Interviewer: The target is an anti-sigma-factor antagonist from Ectothiorhodospiraceae, possibly a single domain of it, and the binder is a helical minibinder of 78 residues.

Target: MSRAGGKQAQLESTGEAGRFQLSGDLSFETVPGLWAEAERLFRGSGDVELDLGAVARTDSAGLALLVALTRRAAQHDQAIRFCHFPEQLRAMARLSGLADFLQLAPEKA

Starting binder: MSREIIRRLFFKFEELLEILEEGPDEETFERVEEIGERILEILSEIESDDEDEEIMKKIFTSNLEEVLENVKRRRRRQ

Structure prediction before any mutation:
């Protein structure tokens, strides 16, 4: 019941090597499952590109997920890159001082 | 119960970061560091057989450690 209770998220391979898509709501409810899926999908996958364009809603739990994925990638000598970073997450990353850590594009020329 | 505590800690810390960004002064830096470290202690005391709770504890702990390191770095430069 709770996993399907109106808030859902998925992490899926796009069919291209090393490219994945994250979709739905990133929240306290969905993040644990997304982490587990990332551990399965990213194992043995060279560099990772994660598309966030289908993320509908997010909060600080979503940012925490991305930080944890970045730390995991570094421990495995993987590069991880985020595409279509949502404005909400970008604002949160800046508030936390984590934009550089997540390799977000700087706004300064 | 543990799930609710972890959720409330997420929301409280997010509020603290918003306050810091509105007024990044010495008092606010100290408050963020103090409360952030208290949250790390509370998380370390939560014992759970629930895999989702353990994952969230790990993820939040990792995130909070990274943020606190950055806060300390910013405070030292300013």
């Amino acid at each position: 019941m709770s996993r399907a209770g109106g808030k859902q998220a998925q992490l899926e391979s796009t069919g291209e090597a090393g490219r994945f898509q994250l979709s739905g709501d990133l929240s306290f409810e969905t993040v644990p499952g997304l982490w587990a899926e990332a551990e399965r999908l990213f194992r043995g996958s060279g560099d990772v590109e994660l598309d966030l364009g289908a993320v509908a809603r997010t909060d600080s739990a979503g940012l925490a997920l991305l930080v944890a994925l970045t730390r995991r990638a570094a421990q495995h000598d993987q590069a991880i890159r985020f595409c279509h970073f949502p404005e909400q997450l970008r604002a949160m990353a800046r508030l936390s001082g984590l934009a550089d850590f997540l390799q977000l594009a700087p706004e300064k020329a | 119960m543990s799930r609710e505590i972890i959720r409330r800690l997420f929301f409280k810390f997010e509020e603290l970061l918003e306050i810091l960004e509105e007024g990044p002064d010495e008092e606010t830096f100290e408050r963020v560091e103090e409360i952030g470290e208290r949250i790390l202690e509370i998380l370390s005391e939560i014992e759970s057989d629930d895999e989702d709770e353990e994952i969230m504890k790990k993820i939040f702990t990792s995130n909070l450690e990274e943020v606190l390191e950055n806060v300390k770095r910013r405070r030292r430069r300013q």

What is the site like?

Designer: It is a mostly hydrophobic patch of helices and loops. The target's Phe28, Pro32 and Trp35 lie beside a helix carrying Ser60, Ala64 and Arg71, with Leu95 to Phe101 beyond. The binder meets it with helices 1 and 3. All structures and binding effects here are model predictions, and experiments might show otherwise.

Interviewer: Is the mutant with I6S, E14D, E65Y and R74F an upgrade?

Designer: No, a large predicted downgrade. In the starting binder, Ile6 rests on the target's Phe28 and Glu14 on its Ser60, while Glu65 and Arg74 only graze the surface. The mutant has no reliable placement, so I can't single out a replacement.

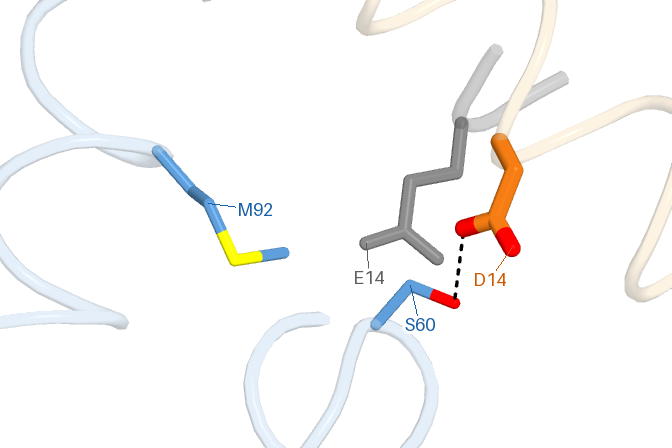
E14D near the target's Ser60 and Met92, with the old side chain gray, the new one orange and target residues blue. In every panel, a dashed line is a polar contact in that particular model; the text counts only contacts that most of the models share.

Interviewer: Is I6V alone an upgrade or a downgrade?

Designer: A predicted downgrade. Valine still touches the target's Phe28 but is a carbon smaller, so it probably covers the ring less well. The binder's Ser62 also loses its packing against the target's Arg71.

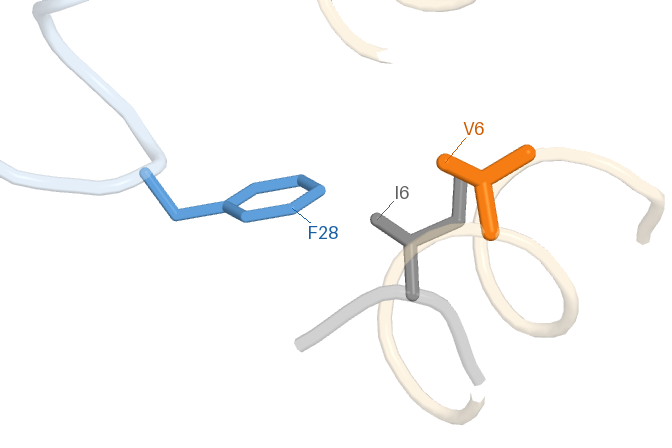
I6V beside the target's Phe28.

Interviewer: Does K58M make the binder bind better?

Designer: Yes, predicted binding goes up. Lys58 in helix 3 has no lasting contact, whereas methionine lies against the target's Trp35. An uncharged, flexible chain plausibly suits that broad ring. The binder's Phe13 also reaches the target's Ser60. This becomes the running best.

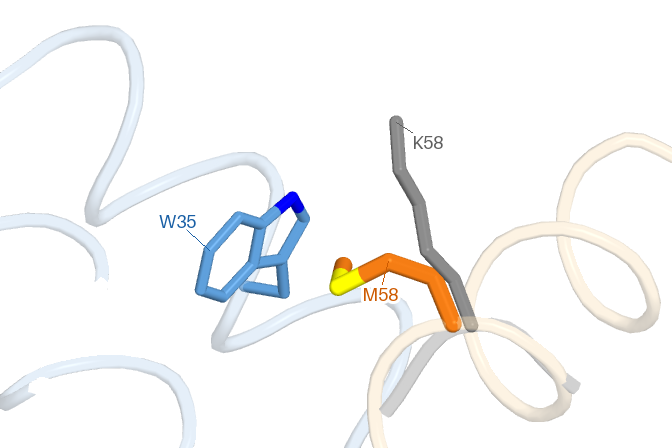
K58M beside the target's Trp35.

Interviewer: What happens to binding with E14S?

Designer: It is predicted to decrease. Both side chains hydrogen-bond to the target's Ser60, but only glutamate also packs against it, and the binder's Phe13 loses that contact too. The hydrogen bond alone seems insufficient.

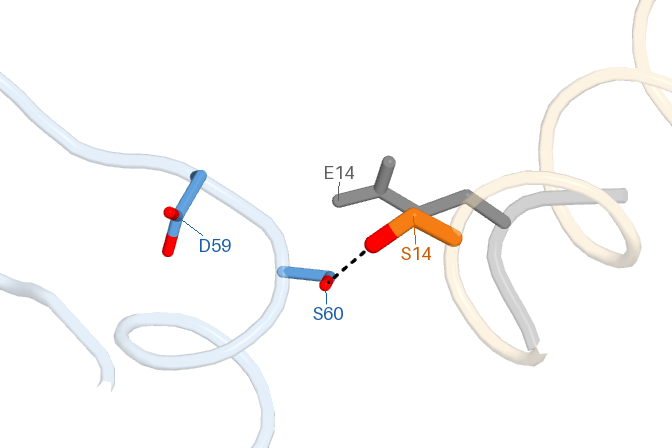
E14S with the target's Asp59 and Ser60.

Interviewer: Does binding drop with I59Q?

Designer: Yes, it drops steeply in the prediction. Ile59 in helix 3 nestles among the target's Val31, Trp35, Ala64, Leu65 and Ala68. Glutamine loses Val31 and Trp35, and probably pays for burying a polar amide among nonpolar groups.

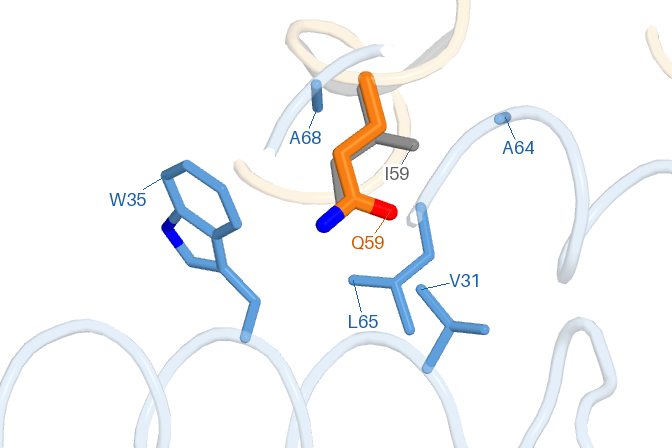
I59Q among the target's Val31, Trp35, Ala64, Leu65 and Ala68.

Interviewer: Is binding lower or higher after V67I?

Designer: Lower, as modelled. Isoleucine keeps valine's contact with the target's Leu98 and adds Ser96. Despite some other gains, the binder's Arg3, Phe10 and Ser62 each lose packing, so the extra bulk may shift the helices.

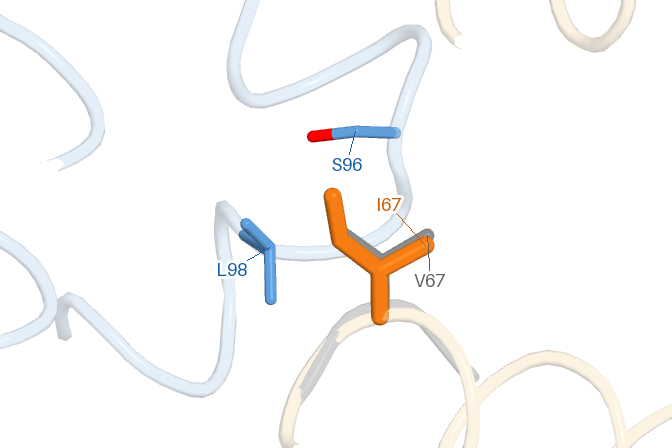
V67I with the target's Ser96 and Leu98.

Interviewer: Are F13A, E14Q, I55R and E66K together an upgrade?

Designer: No, a severe predicted downgrade, with no trustworthy complex. The binder's Phe13 and Glu14 normally meet the target's Ser60, Ile55 covers its Pro32 and Trp35, and Glu66 forms a salt bridge with its Arg71. Lysine could repel that arginine, though any of these replacements may contribute.

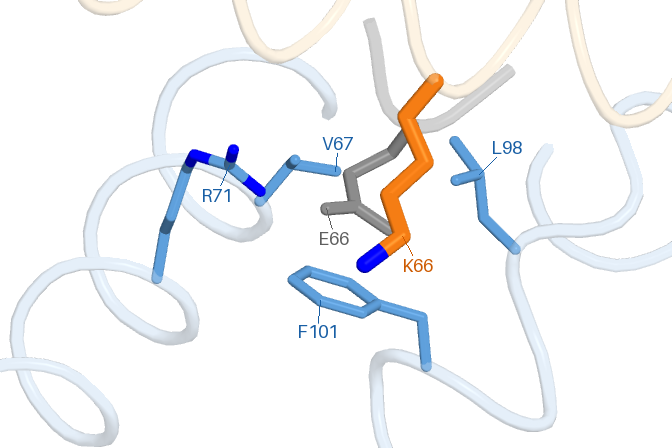
E66K with the target's Val67, Arg71, Leu98 and Phe101.

Interviewer: Is E21Q with E66D an upgrade or a downgrade?

Designer: A large predicted downgrade. Gln21 keeps the contact with the target's Leu95. Asp66 keeps the salt bridge to Arg71 but no longer packs against the target's Val67, Leu98 and Phe101, and the binder's Glu65 loses its own bridge. Glutamate's length probably matters, though the pair isn't separated.

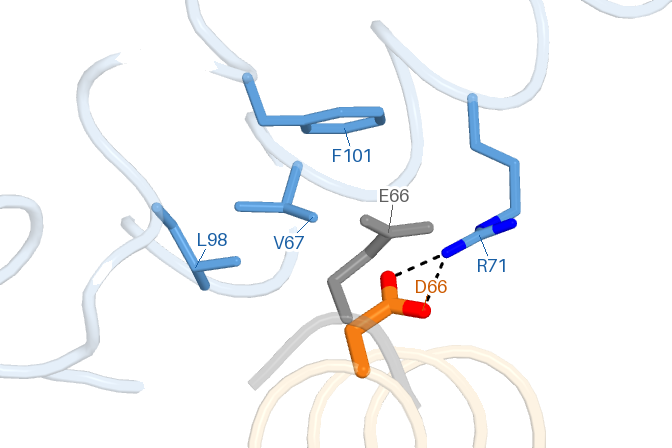
E66D with the target's Val67, Arg71, Leu98 and Phe101.

Interviewer: Do I55A, I59W, S62D and E66W improve binding?

Designer: No, predicted binding is much worse, and the binder's position is uncertain. These replacements rework helix 3 where it faces the target from Pro32 to Arg71. Tryptophan may overfill the space Ile59 occupies, and Glu66's charge is gone, but neither is isolated.

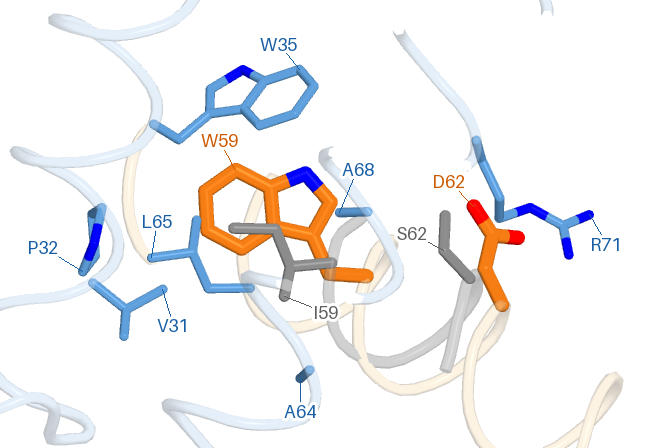
I59W and S62D near the target's Trp35, Ala64, Ala68 and Arg71.

Interviewer: What happens with I6A, R7N, L20R and M56Q?

Designer: Predicted binding decreases sharply. Ala6 still touches the target's Phe28, but Asn7 gives up both that ring and the salt bridge to Glu29. Gln56 hydrogen-bonds to Phe28's backbone while losing Val31, and Arg20 reaches the target's Ser96. These gains, and new packing by the binder's Phe60, apparently fail to compensate.

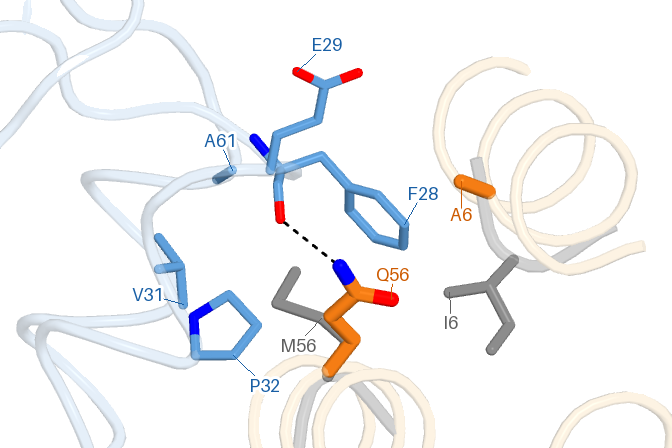
M56Q and I6A near the target's Phe28, Glu29, Val31 and Pro32.

Interviewer: Does binding drop with L17M?

Designer: Yes, a drop is predicted. Leu17 in helix 1 spans the target's Met92, Leu95 and Ser96, while methionine retains only Ser96. The binder's Arg3 and Phe10 also lose contacts. Leucine's branched shape seems the better fit.

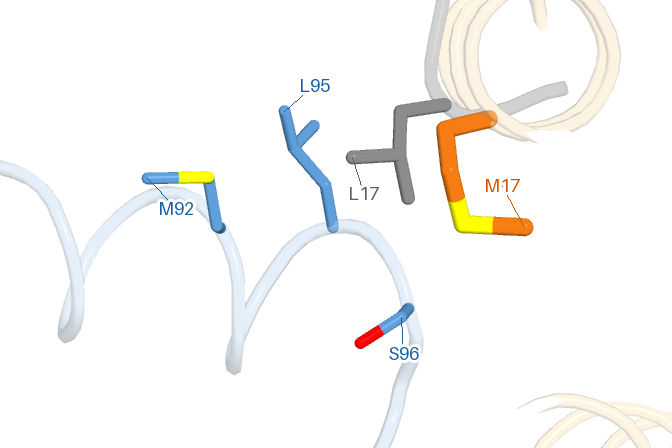
L17M with the target's Met92, Leu95 and Ser96.

Interviewer: Is binding lower or higher after I6A with L20I?

Designer: Much lower, in the model. Binder position 20 only brushes the target either way. Ala6 still meets the target's Phe28, and the binder's Phe60 moves in, but Arg3 and Arg7 leave the ring and the bridge to Glu29 breaks. As with valine, shrinking Ile6 is a plausible cause.

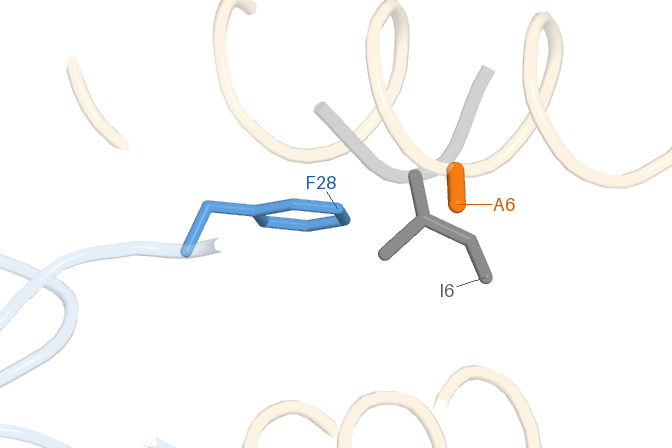
I6A beside the target's Phe28.

Interviewer: Is I55M with E65Y an upgrade?

Designer: No, a predicted downgrade. Met55 keeps isoleucine's contacts with the target's Pro32 and Trp35. Tyr65 leans on the target's Arg71 but cannot form glutamate's salt bridge, which may account for the loss.

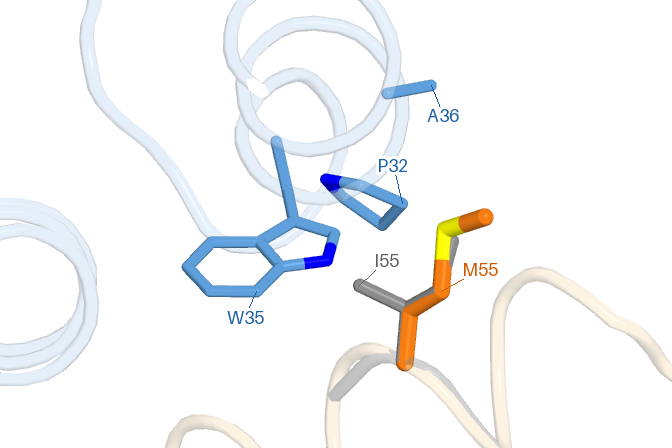
I55M with the target's Pro32, Trp35 and Ala36.

Interviewer: Is M56L with S62A an upgrade or a downgrade?

Designer: A predicted upgrade, and the new running best. Leu56 holds the target's Phe28 and Pro32 while releasing Val31. Ala62, like serine, sits against its Ala68 and Arg71, where the binder's Glu65 now packs too. The contacts don't clearly explain the gain, though alanine's preference for helices could help.

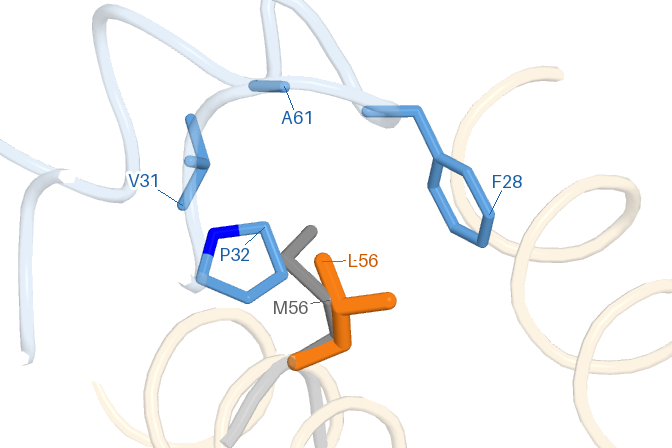
M56L with the target's Phe28, Val31, Pro32 and Ala61.

Interviewer: Does E69A improve binding?

Designer: No, predicted binding stays about the same. Neither side chain at this helix 3 position keeps hold of the target, and the running best retains Glu69.

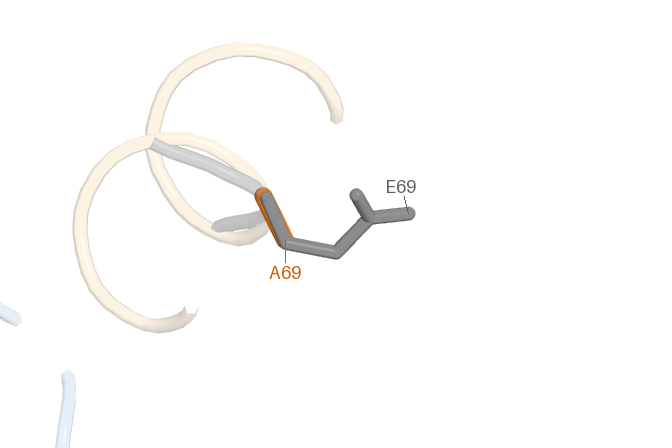
E69A, with no target residue close enough to draw.

Interviewer: What happens with F13Y, L56F, E65Q and N70K?

Designer: Predicted binding falls a long way. Tyr13 leaves the target's Ser60, and Gln65 forfeits the salt bridge to Arg71. Lys70 trades a hydrogen bond to the target's Gly97 backbone for contact with Leu98. Phe56 adds the target's Val31 and Ala61, but may crowd its neighbors, since the binder's Phe10 loses Phe28 and Ile59 loses Val31.

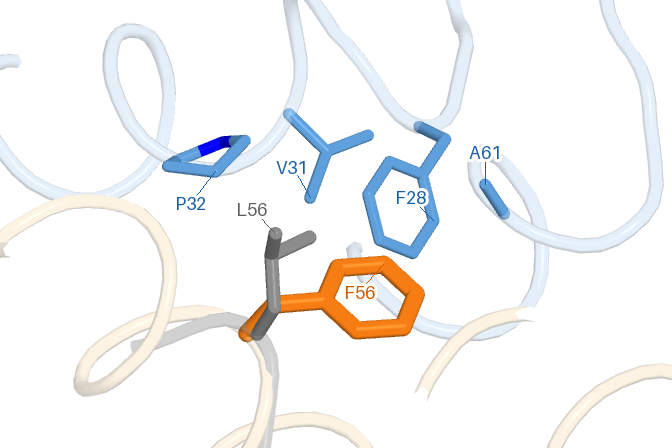
L56F with the target's Phe28, Val31, Pro32 and Ala61.

Interviewer: Does binding drop with I6V, F13M, L20A and E65P?

Designer: Yes, heavily in the prediction, leaving no dependable arrangement. The replaced residues face the target's Phe28, Ser60, Leu95 and Arg71, respectively. I6V is already unfavorable alone, and proline removes a salt bridge and could kink helix 3.

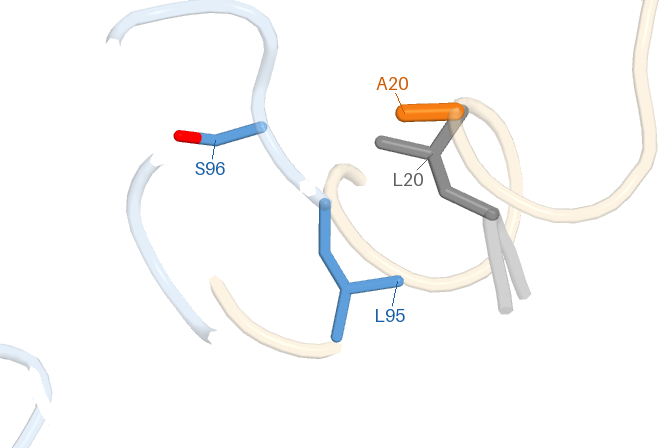
L20A near the target's Leu95 and Ser96.

Interviewer: Is binding lower or higher after I59L, T61V, N63L and N70A?

Designer: Higher, as computed, so all four enter the running best. Leu59 keeps isoleucine's contacts except the target's Ala68, and Val61 just skims Arg71. At binder position 63, leucine keeps asparagine's contact with the target's Ala64 and adds the target's own Leu63. Ala70 stays against the target's Gly97 without the hydrogen bond. A more nonpolar face plausibly helps, but no single replacement earns the credit.

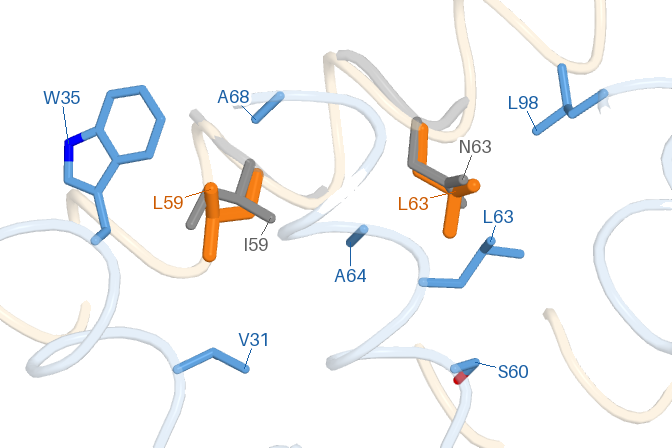
I59L and N63L near the target's Val31, Trp35, Leu63 and Ala64.

Interviewer: Is S44A with I55T an upgrade?

Designer: No, more of a sidegrade in the prediction, so neither is kept. Position 44, in helix 2, stays clear of the target. Thr55, branched like isoleucine, preserves the contacts with the target's Pro32 and Trp35.

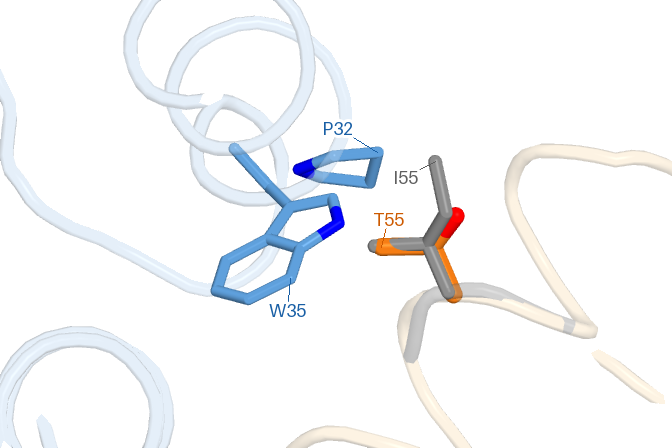
I55T with the target's Pro32 and Trp35.

Interviewer: Which design is best overall?

Designer: The one carrying M56L, K58M, I59L, T61V, S62A, N63L and N70A. It is predicted to bind far better than the start, with a confidently modelled interface.

Final binder: MSREIIRRLFFKFEELLEILEEGPDEETFERVEEIGERILEILSEIESDDEDEEILKMLFVALLEEVLEAVKRRRRRQ

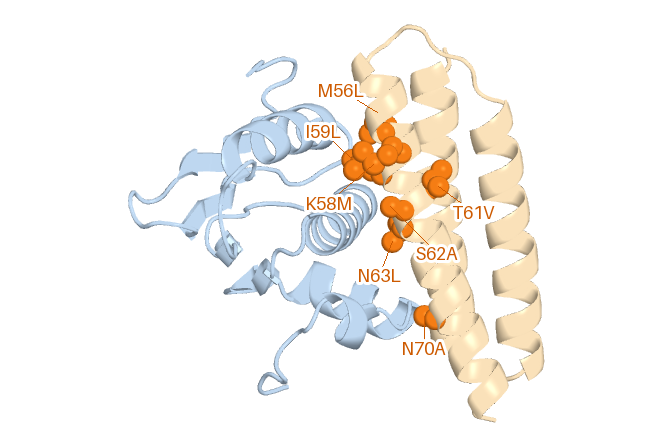
The final complex, with the target pale blue, the binder pale orange and side chains that differ from the start as orange spheres.

Interviewer: What does this target want from a binder?

Designer: The predictions favor well-fitted hydrophobic side chains with acids at the edge. In helix 1, that means Ile6 on the target's Phe28, alongside Arg7 and Phe10, then Glu14 reaching its Ser60 and Leu17 by its Leu95.

In helix 3, they favor Met58 on the target's Trp35, leucine or isoleucine at 59, and valine at 67. Leu56 and Ala62 help as a pair, and Leu63 as part of a group. The binder's Glu65 and Glu66 both pair with the target's Arg71, while positions 44, 55 and 69 show some latitude.

The predictions argue against shrinking binder positions 6 or 14, putting a polar amide at 59, using methionine at 17 or enlarging 67. Mutants that shorten Glu66 or remove either charge facing Arg71 also fare worse, though always with other replacements present.